# Minibinder side chains at a site on bacterial NADH-quinone oxidoreductase

Target, from bacterial NADH-quinone oxidoreductase: MEREEVKKRIAEKFGEKVKVAERSPRRIYVYAENDIWVDLADFVFNELDARFDTGAAVDDREGVEVMFFFPFDREHYYLTIKTFAKKPNPELDSISNIIPGAKWIEREIFEMYEVFFRNHPDLRPVLRADTRPKDFYPAKREVKDTHVPPRRRDDGDERADEVEGKPPAGQNP

Starting minibinder, 67 residues: NNIMKEIKEKVIEAVKKKDIDALKVLKEEYGDPGMMEVILSFIFDTDFGLSEEEYQEIENYVEEIFQ

Predicted complex (target, then binder):
Amino acid sequence: MEREEVKKRIAEKFGEKVKVAERSPRRIYVYAENDIWVDLADFVFNELDARFDTGAAVDDREGVEVMFFFPFDREHYYLTIKTFAKKPNPELDSISNIIPGAKWIEREIFEMYEVFFRNHPDLRPVLRADTRPKDFYPAKREVKDTHVPPRRRDDGDERADEVEGKPPAGQNP
Amino acid sequence: NNIMKEIKEKVIEAVKKKDIDALKVLKEEYGDPGMMEVILSFIFDTDFGLSEEEYQEIENYVEEIFQ
Repeated sequence: MEREEVKKRIAEKFGEKVKVAERSPRRIYVYAENDIWVDLADFVFNELDARFDTGAAVDDREGVEVMFFFPFDREHYYLTIKTFAKKPNPELDSISNIIPGAKWIEREIFEMYEVFFRNHPDLRPVLRADTRPKDFYPAKREVKDTHVPPRRRDDGDERADEVEGKPPAGQNP
Repeated sequence: NNIMKEIKEKVIEAVKKKDIDALKVLKEEYGDPGMMEVILSFIFDTDFGLSEEEYQEIENYVEEIFQ
């Protein structure tokens, strides 16, 4: 979809609920409040038929900025959607039920920045292997299937019951 | 958890000083292709008092560095 059509469609759908900014014809930024975040992601992915690339987050004193990247490869531009999750207890509605490719990056942001993603299909800590500082939110790793339970950090085993608030009947010594 | 904030600060400083070599050093340290979009997002979120043409020149240079 051509860039001018994308801007027009976003403005028609959301109006003043979003702020659209661009300093280059090759990059469009859309800033949204938290309450329309999922609707914006759904519109971009399903109505505008954008490809999902990945996301990023930046920790700040007042909260966490969360962004997701949507390339239009044939038209040679990027659409980035952004929102801000205020501290304390930053939280955001997950887009992972709409965009399955976001499952891993949302888990990563949850582990690294403590943003709680409401309604995430499998929100749990990702084992942050010291694999690569250059693994951009492990976008180059295979996204693990969400049915695989998180492995406890067995290095001490003492935390297994604390991660989930205890297994049923917890082995409380 | 400060690495992204540290990168952002280095990017902003490099642009303010017109220090293109600092951007090359950031690519060498964090050379993930996905990092290009993050860096460009930091640049475009910041008001340097530059024209759109100047922002596009920086954009072109960052893209050239990252391929």

The site combined a target loop, R23 to R26, with strands carrying target R27, Y29, V58, F69, Y78 and K82. Binder helix 3 lay across the strands, helix 4 met the arginine-rich loop, and helix 1 touched target V58. All structures and binding outcomes here were computed, not measured.

Each design was built on the best so far, called the reference, and compared with it. Residues belong to the binder unless marked as the target's.

## Helix 3 and the strand surface

With P to A at position 33 in place, the target was predicted to be engaged far worse than by the reference. P33 had made no consistent contact, and the variant could not be placed reliably. Proline may have helped shape helix 3, but the contacts offered no explanation.

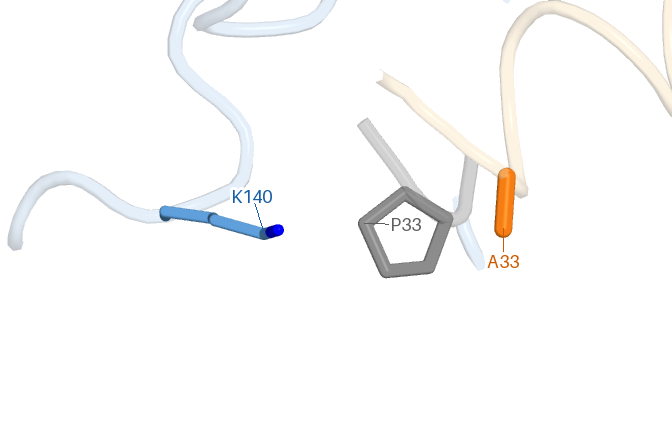
P to A at position 33 is overlaid on the earlier pose near target K140, with the old side chain gray, the new one orange and the target residue blue. In every panel, a dashed line is a polar contact in that particular model; the text follows the consensus of the predictions, so the two can differ.

Given E to L at position 37, the design was expected to bind about as well as the reference. Leucine gave up the salt bridge to target R27 but still rested against target F69 and Y78, and in the shifted pose E59 leaned on target R27. Nonpolar contact may have offset the lost charge pair. The reference kept E37.

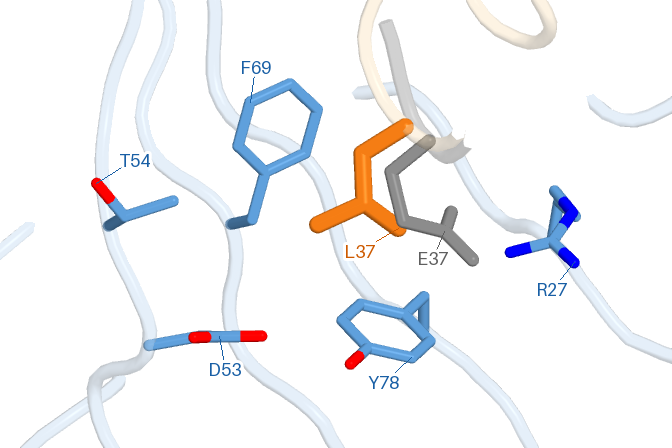
E to L at position 37 is shown with target R27, F69 and Y78.

## Helix 4 and the arginine-rich loop

Swapping Y to I at position 55 greatly weakened predicted binding. Tyrosine had lain against target R23, which the shorter, branched isoleucine only grazed. The binder moved, separating V38 from target F69 and Q56 from target S24, so the ring's reach may have helped seat it.

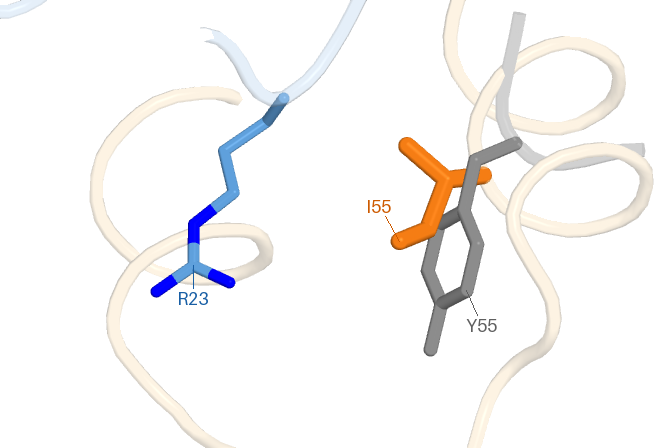
Y to I at position 55 is shown in the new pose beside target R23.

In the modelled complex, E to N at position 63 was a strongly affinity-reducing change. E63 had formed salt bridges with target R26 and R27, and no dependable pose emerged with asparagine. A shorter, neutral side chain probably served those paired positive charges poorly.

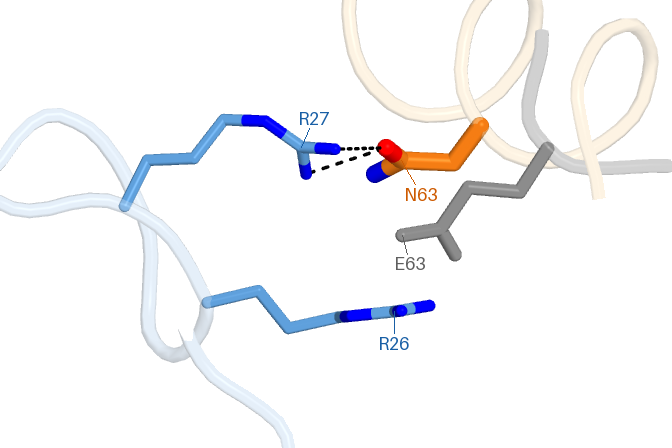
E to N at position 63 is shown with target R26 and R27.

## Across the strands and the neighbouring loop

With G to S at position 34, the target was predicted to be engaged better than by the reference. Glycine had no lasting contact, and serine only brushed target T54. The binder resettled, bringing N2 against target D59 and S41 against target Y29. Meanwhile, target R23 lost its backbone hydrogen bond with F44 and its packing with Y55, and Q56 left target S24. The gain may have come from this reseating or from a less flexible helix. This design became the reference.

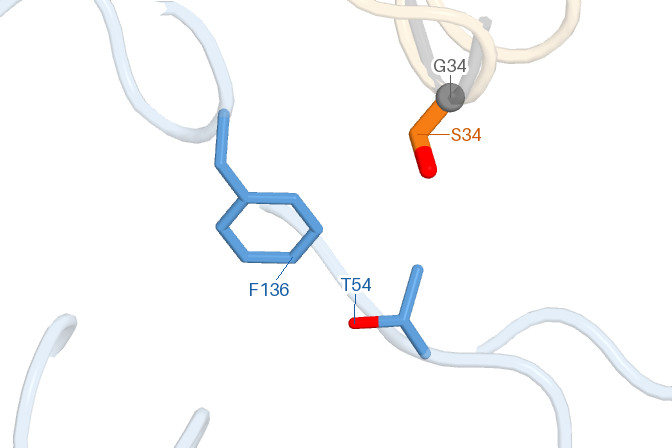
G to S at position 34 is shown in the new pose with target T54 and F136.

Given L to F at position 40, binding was expected to fall far short of the reference. Like leucine, phenylalanine lay against target R27, and it added a backbone hydrogen bond with target Y29. F44 and Y55 recovered their contacts with target R23, but S41 came away from target Y29. The larger ring may have forced a less favorable seating.

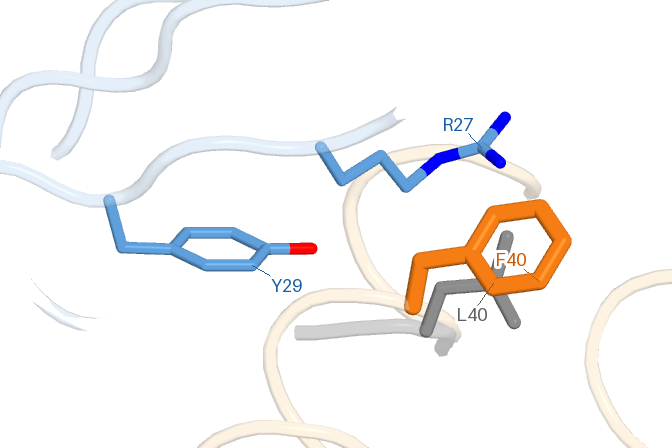
L to F at position 40 is shown with target R27 and Y29.

Combining N to M at position 1, L to F at position 40 and Q to A at position 56 sharply weakened modelled binding. Position 1 had no steady partner before or after, and F40 behaved as in the previous design, with S41 again leaving target Y29. Q56 had rested on target P25, whereas alanine only skimmed target R26. No single swap could be blamed.

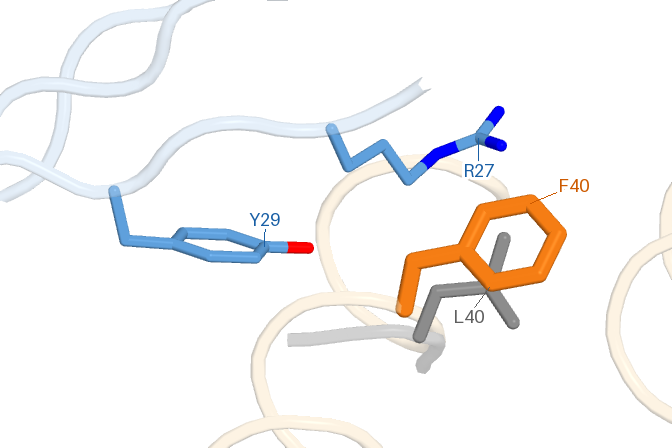
L to F at position 40, one of this design's swaps, is shown with target R27 and Y29.

Together, K to N at position 5, L to E at position 40 and E to Q at position 59 greatly reduced predicted affinity, leaving no reliable pose. K5 had only grazed target V58 to D60. L40 had covered target R27, and E59 had hydrogen-bonded to target S24 and paired with target R26 and R27. Neutralizing E59 was a plausible cause, though it was not tested alone.

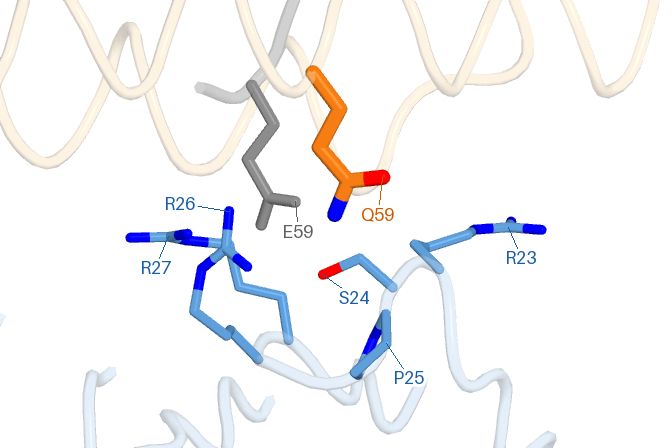
E to Q at position 59 is overlaid on the earlier pose beside target R23 to R27.

With Q to A at position 56 alone, the target was predicted to be engaged far worse. Alanine lost glutamine's contact with target P25, and S41 parted from target Y29 as the binder shifted. In this background, a methyl group was apparently too short to reach the loop.

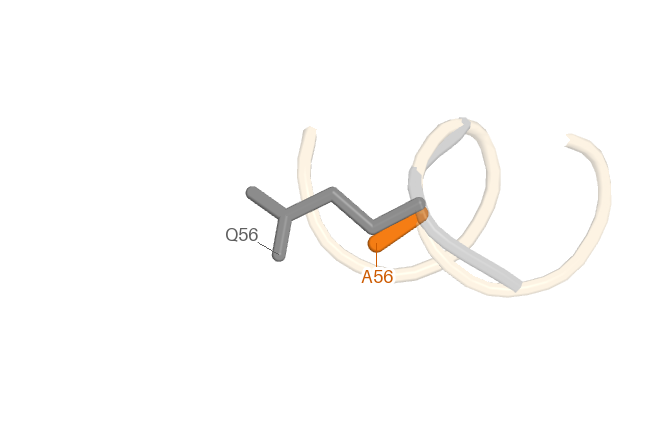
Q to A at position 56 is shown in the new pose, with no target residue near enough to draw.

Given M to Q at position 36, L to F at position 40 and Q to A at position 56, the design was expected to surpass the reference in binding. M36 had brushed target R27, while Q36 had no regular partner. F40 lay on target R27, and A56 now reached target P25. In the new pose, D45 gained a salt bridge to target R23, settled against target Y29 and escaped the like charge of target E65. Y55 returned to target R23, although F44 left that residue and S41 lost its hydrogen bond to target K82.

F40 and A56 had each fared badly without Q36, which suggests that it changed how they fitted, but it was never tried alone. All three swaps entered the reference.

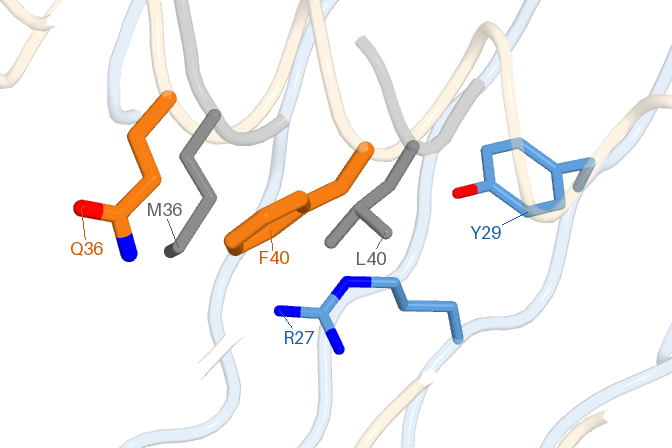
L to F at position 40 and M to Q at position 36 are shown with target R27 and Y29.

## Nonpolar contacts and the salt bridges around them

Swapping M to F at position 4, F to P at position 44 and D to Q at position 45 severely weakened predicted binding, and the binder's placement became uncertain. M4 had sat on target V58, F44 on target S24, R27 and Y29, and D45 had bridged target R23 and K82. Proline could have distorted helix 3, but the lost ring, lost charge or added bulk at position 4 could also have mattered.

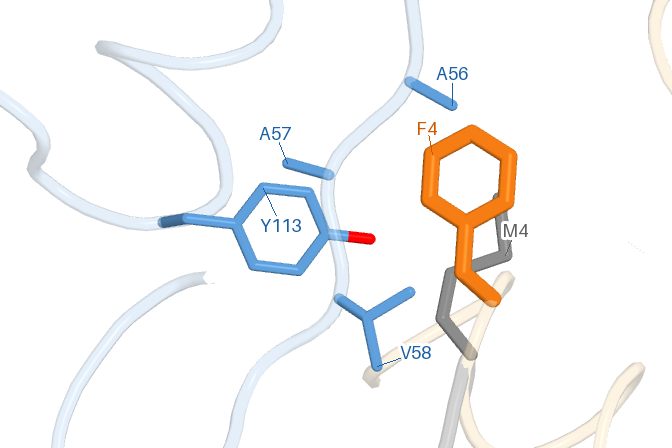
M to F at position 4 is shown with target A56, A57, V58 and Y113.

For the modelled complex, E to D at position 37, V to I at position 38 and N to T at position 60 were together strongly affinity-reducing. No trustworthy pose remained. E37 had met target R27, F69 and Y78, V38 had fitted against target A56 and F69, and N60 had hydrogen-bonded to target R26. Each swap kept its chemical class, so length or shape probably mattered somewhere among them.

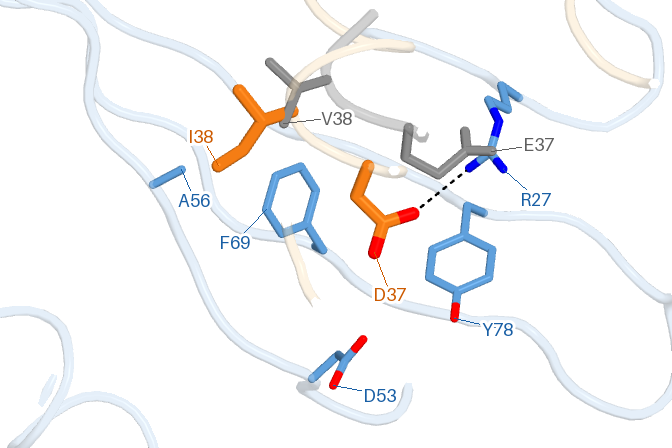
E to D at position 37 and V to I at position 38 are shown with target R27, A56, F69 and Y78.

With E to W at position 63, predicted engagement was far worse than for the reference. Tryptophan merely grazed target R27, both of the glutamate's salt bridges vanished, and E59 and N60 lost hydrogen bonds to target R26. As with asparagine, the missing negative charge was the likely problem.

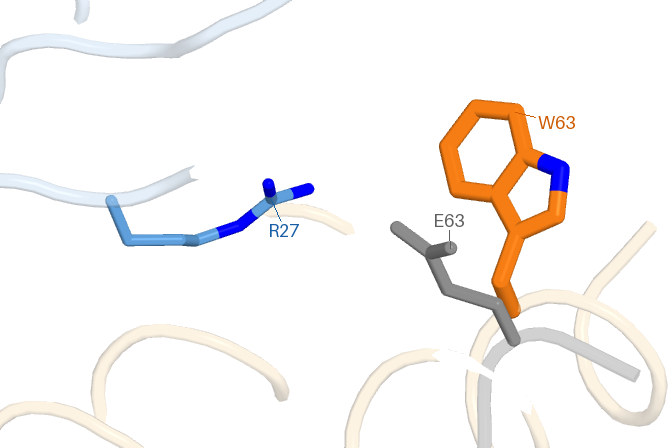
E to W at position 63 is shown in the new pose beside target R27.

## The N terminus and the helical binding face

Given N to S at position 1, F to L at position 40 and S to Q at position 41, binding was expected to fall far below the reference. Position 1 stayed in faint contact near target Y113, and position 40 stayed on target R27. Q41 kept serine's contact with target Y29 and also reached target M67 and K82. However, D45 lost target R23 and Y29, and Y55 lost target R23, which may have outweighed the additions.

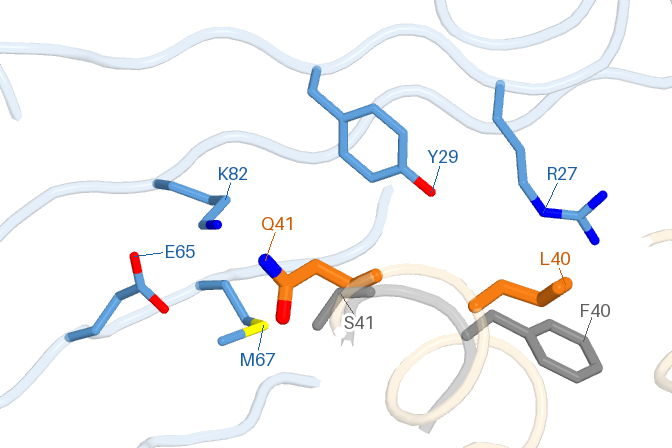
S to Q at position 41 and F to L at position 40 are shown in the new pose with target R27, Y29, M67 and K82.

Combining N to L at position 1, D to T at position 47 and N to Q at position 60 greatly weakened computed binding and left the pose unresolved. N1 had lightly touched target D59 and Y113, as D47 had target R23, while N60 had hydrogen-bonded to target R26. That bond was the clearest contact at risk, but the effects could not be separated.

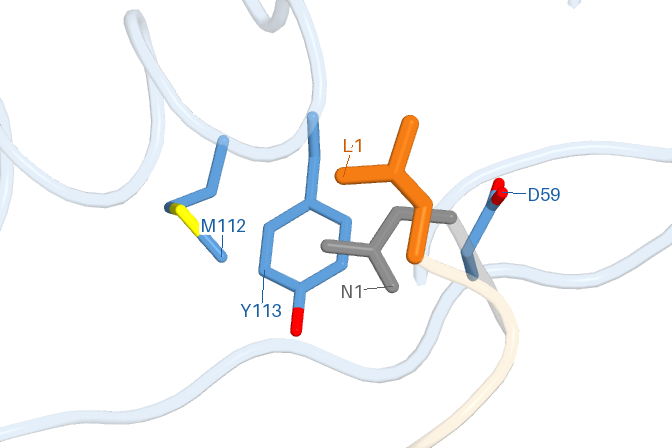
N to L at position 1 is overlaid on the earlier pose near target D59, M112 and Y113.

In the predicted complex, A to Y at position 56 was affinity-reducing. Tyrosine still rested on target P25, but F44 left target S24 and E59 lost its hydrogen bond to the backbone of target R26. The ring may have nudged the binder out of alignment with the loop.

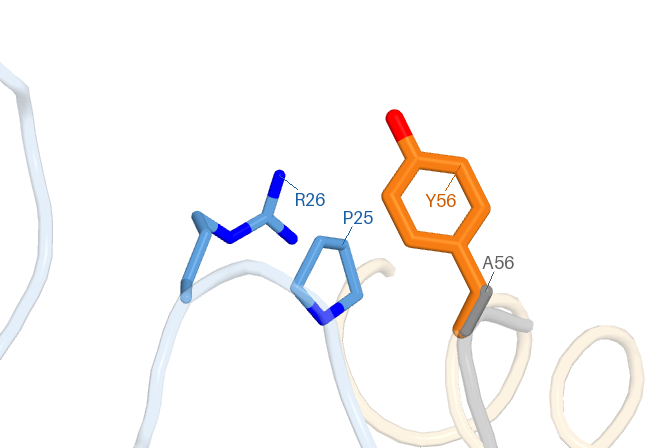
A to Y at position 56 is shown in the new pose with target P25 and R26.

With N to Y at position 2, M to R at position 4 and D to F at position 45, the target was predicted to be engaged far worse. Where N2 had skimmed target D59, Y2 hydrogen-bonded to it and reached target M112 and Y113. R4 only brushed target V58, where methionine had packed. F45 lay against target A21, Y29, Y31 and K82 but could form no salt bridges. The added surface apparently did not repay these losses.

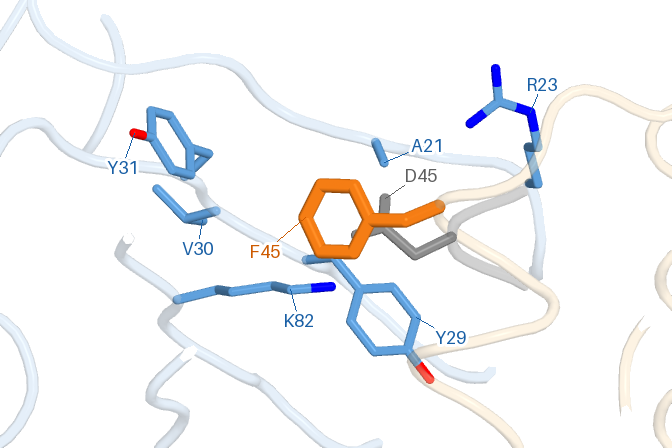
D to F at position 45 is shown with target A21, R23, Y29, Y31 and K82.

Given V to Y at position 38, the design was expected to bind far less well than the reference. Valine had nestled against target A56 and F69, whereas the tyrosine variant could not be positioned with confidence. The space was probably too small for a ring.

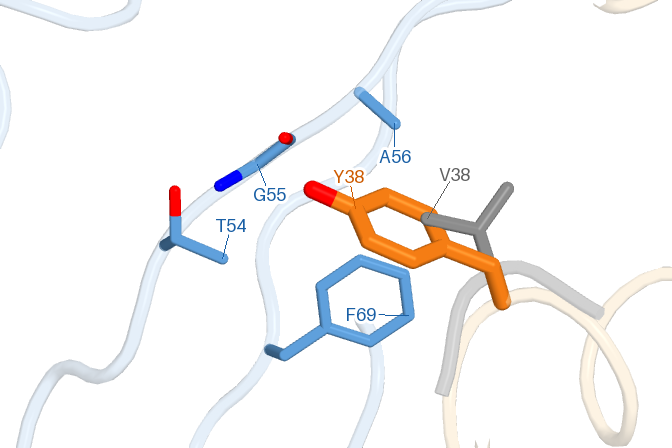
V to Y at position 38 is overlaid on the earlier pose with target T54, G55, A56 and F69.

## The whole interface

The best design carried G to S at position 34, M to Q at position 36, L to F at position 40 and Q to A at position 56. It was predicted to bind far better than the start, with a confidently modelled interface.

Final sequence: NNIMKEIKEKVIEAVKKKDIDALKVLKEEYGDPSMQEVIFSFIFDTDFGLSEEEYAEIENYVEEIFQ

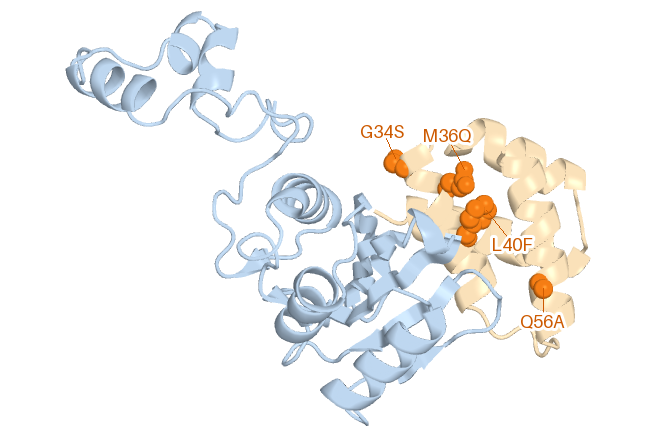
The final complex is shown with the target pale blue, the binder pale orange and the changed side chains as orange spheres.

The predictions favored acidic side chains facing the target's basic ones: E59 and E63 at target R26 and R27, and D45 between target R23 and K82. The evidence was cleanest for E63, since the others were changed only alongside further swaps. Position 37, against target F69 and Y78, accepted leucine as readily as glutamate.

Around those charges, the favored design placed M4 and F42 on target V58, compact V38 on target A56 and F69, aromatic F44 and Y55 along the loop, and N60 within hydrogen-bonding reach of target R26. Serine was preferred to glycine at position 34, while F40 and A56 were favored only together with Q36.

The predictions argued against neutralizing position 63, replacing P33 with alanine or Y55 with isoleucine, putting tyrosine at position 38 or 56, and trading the salt bridges of D45 for more contact area.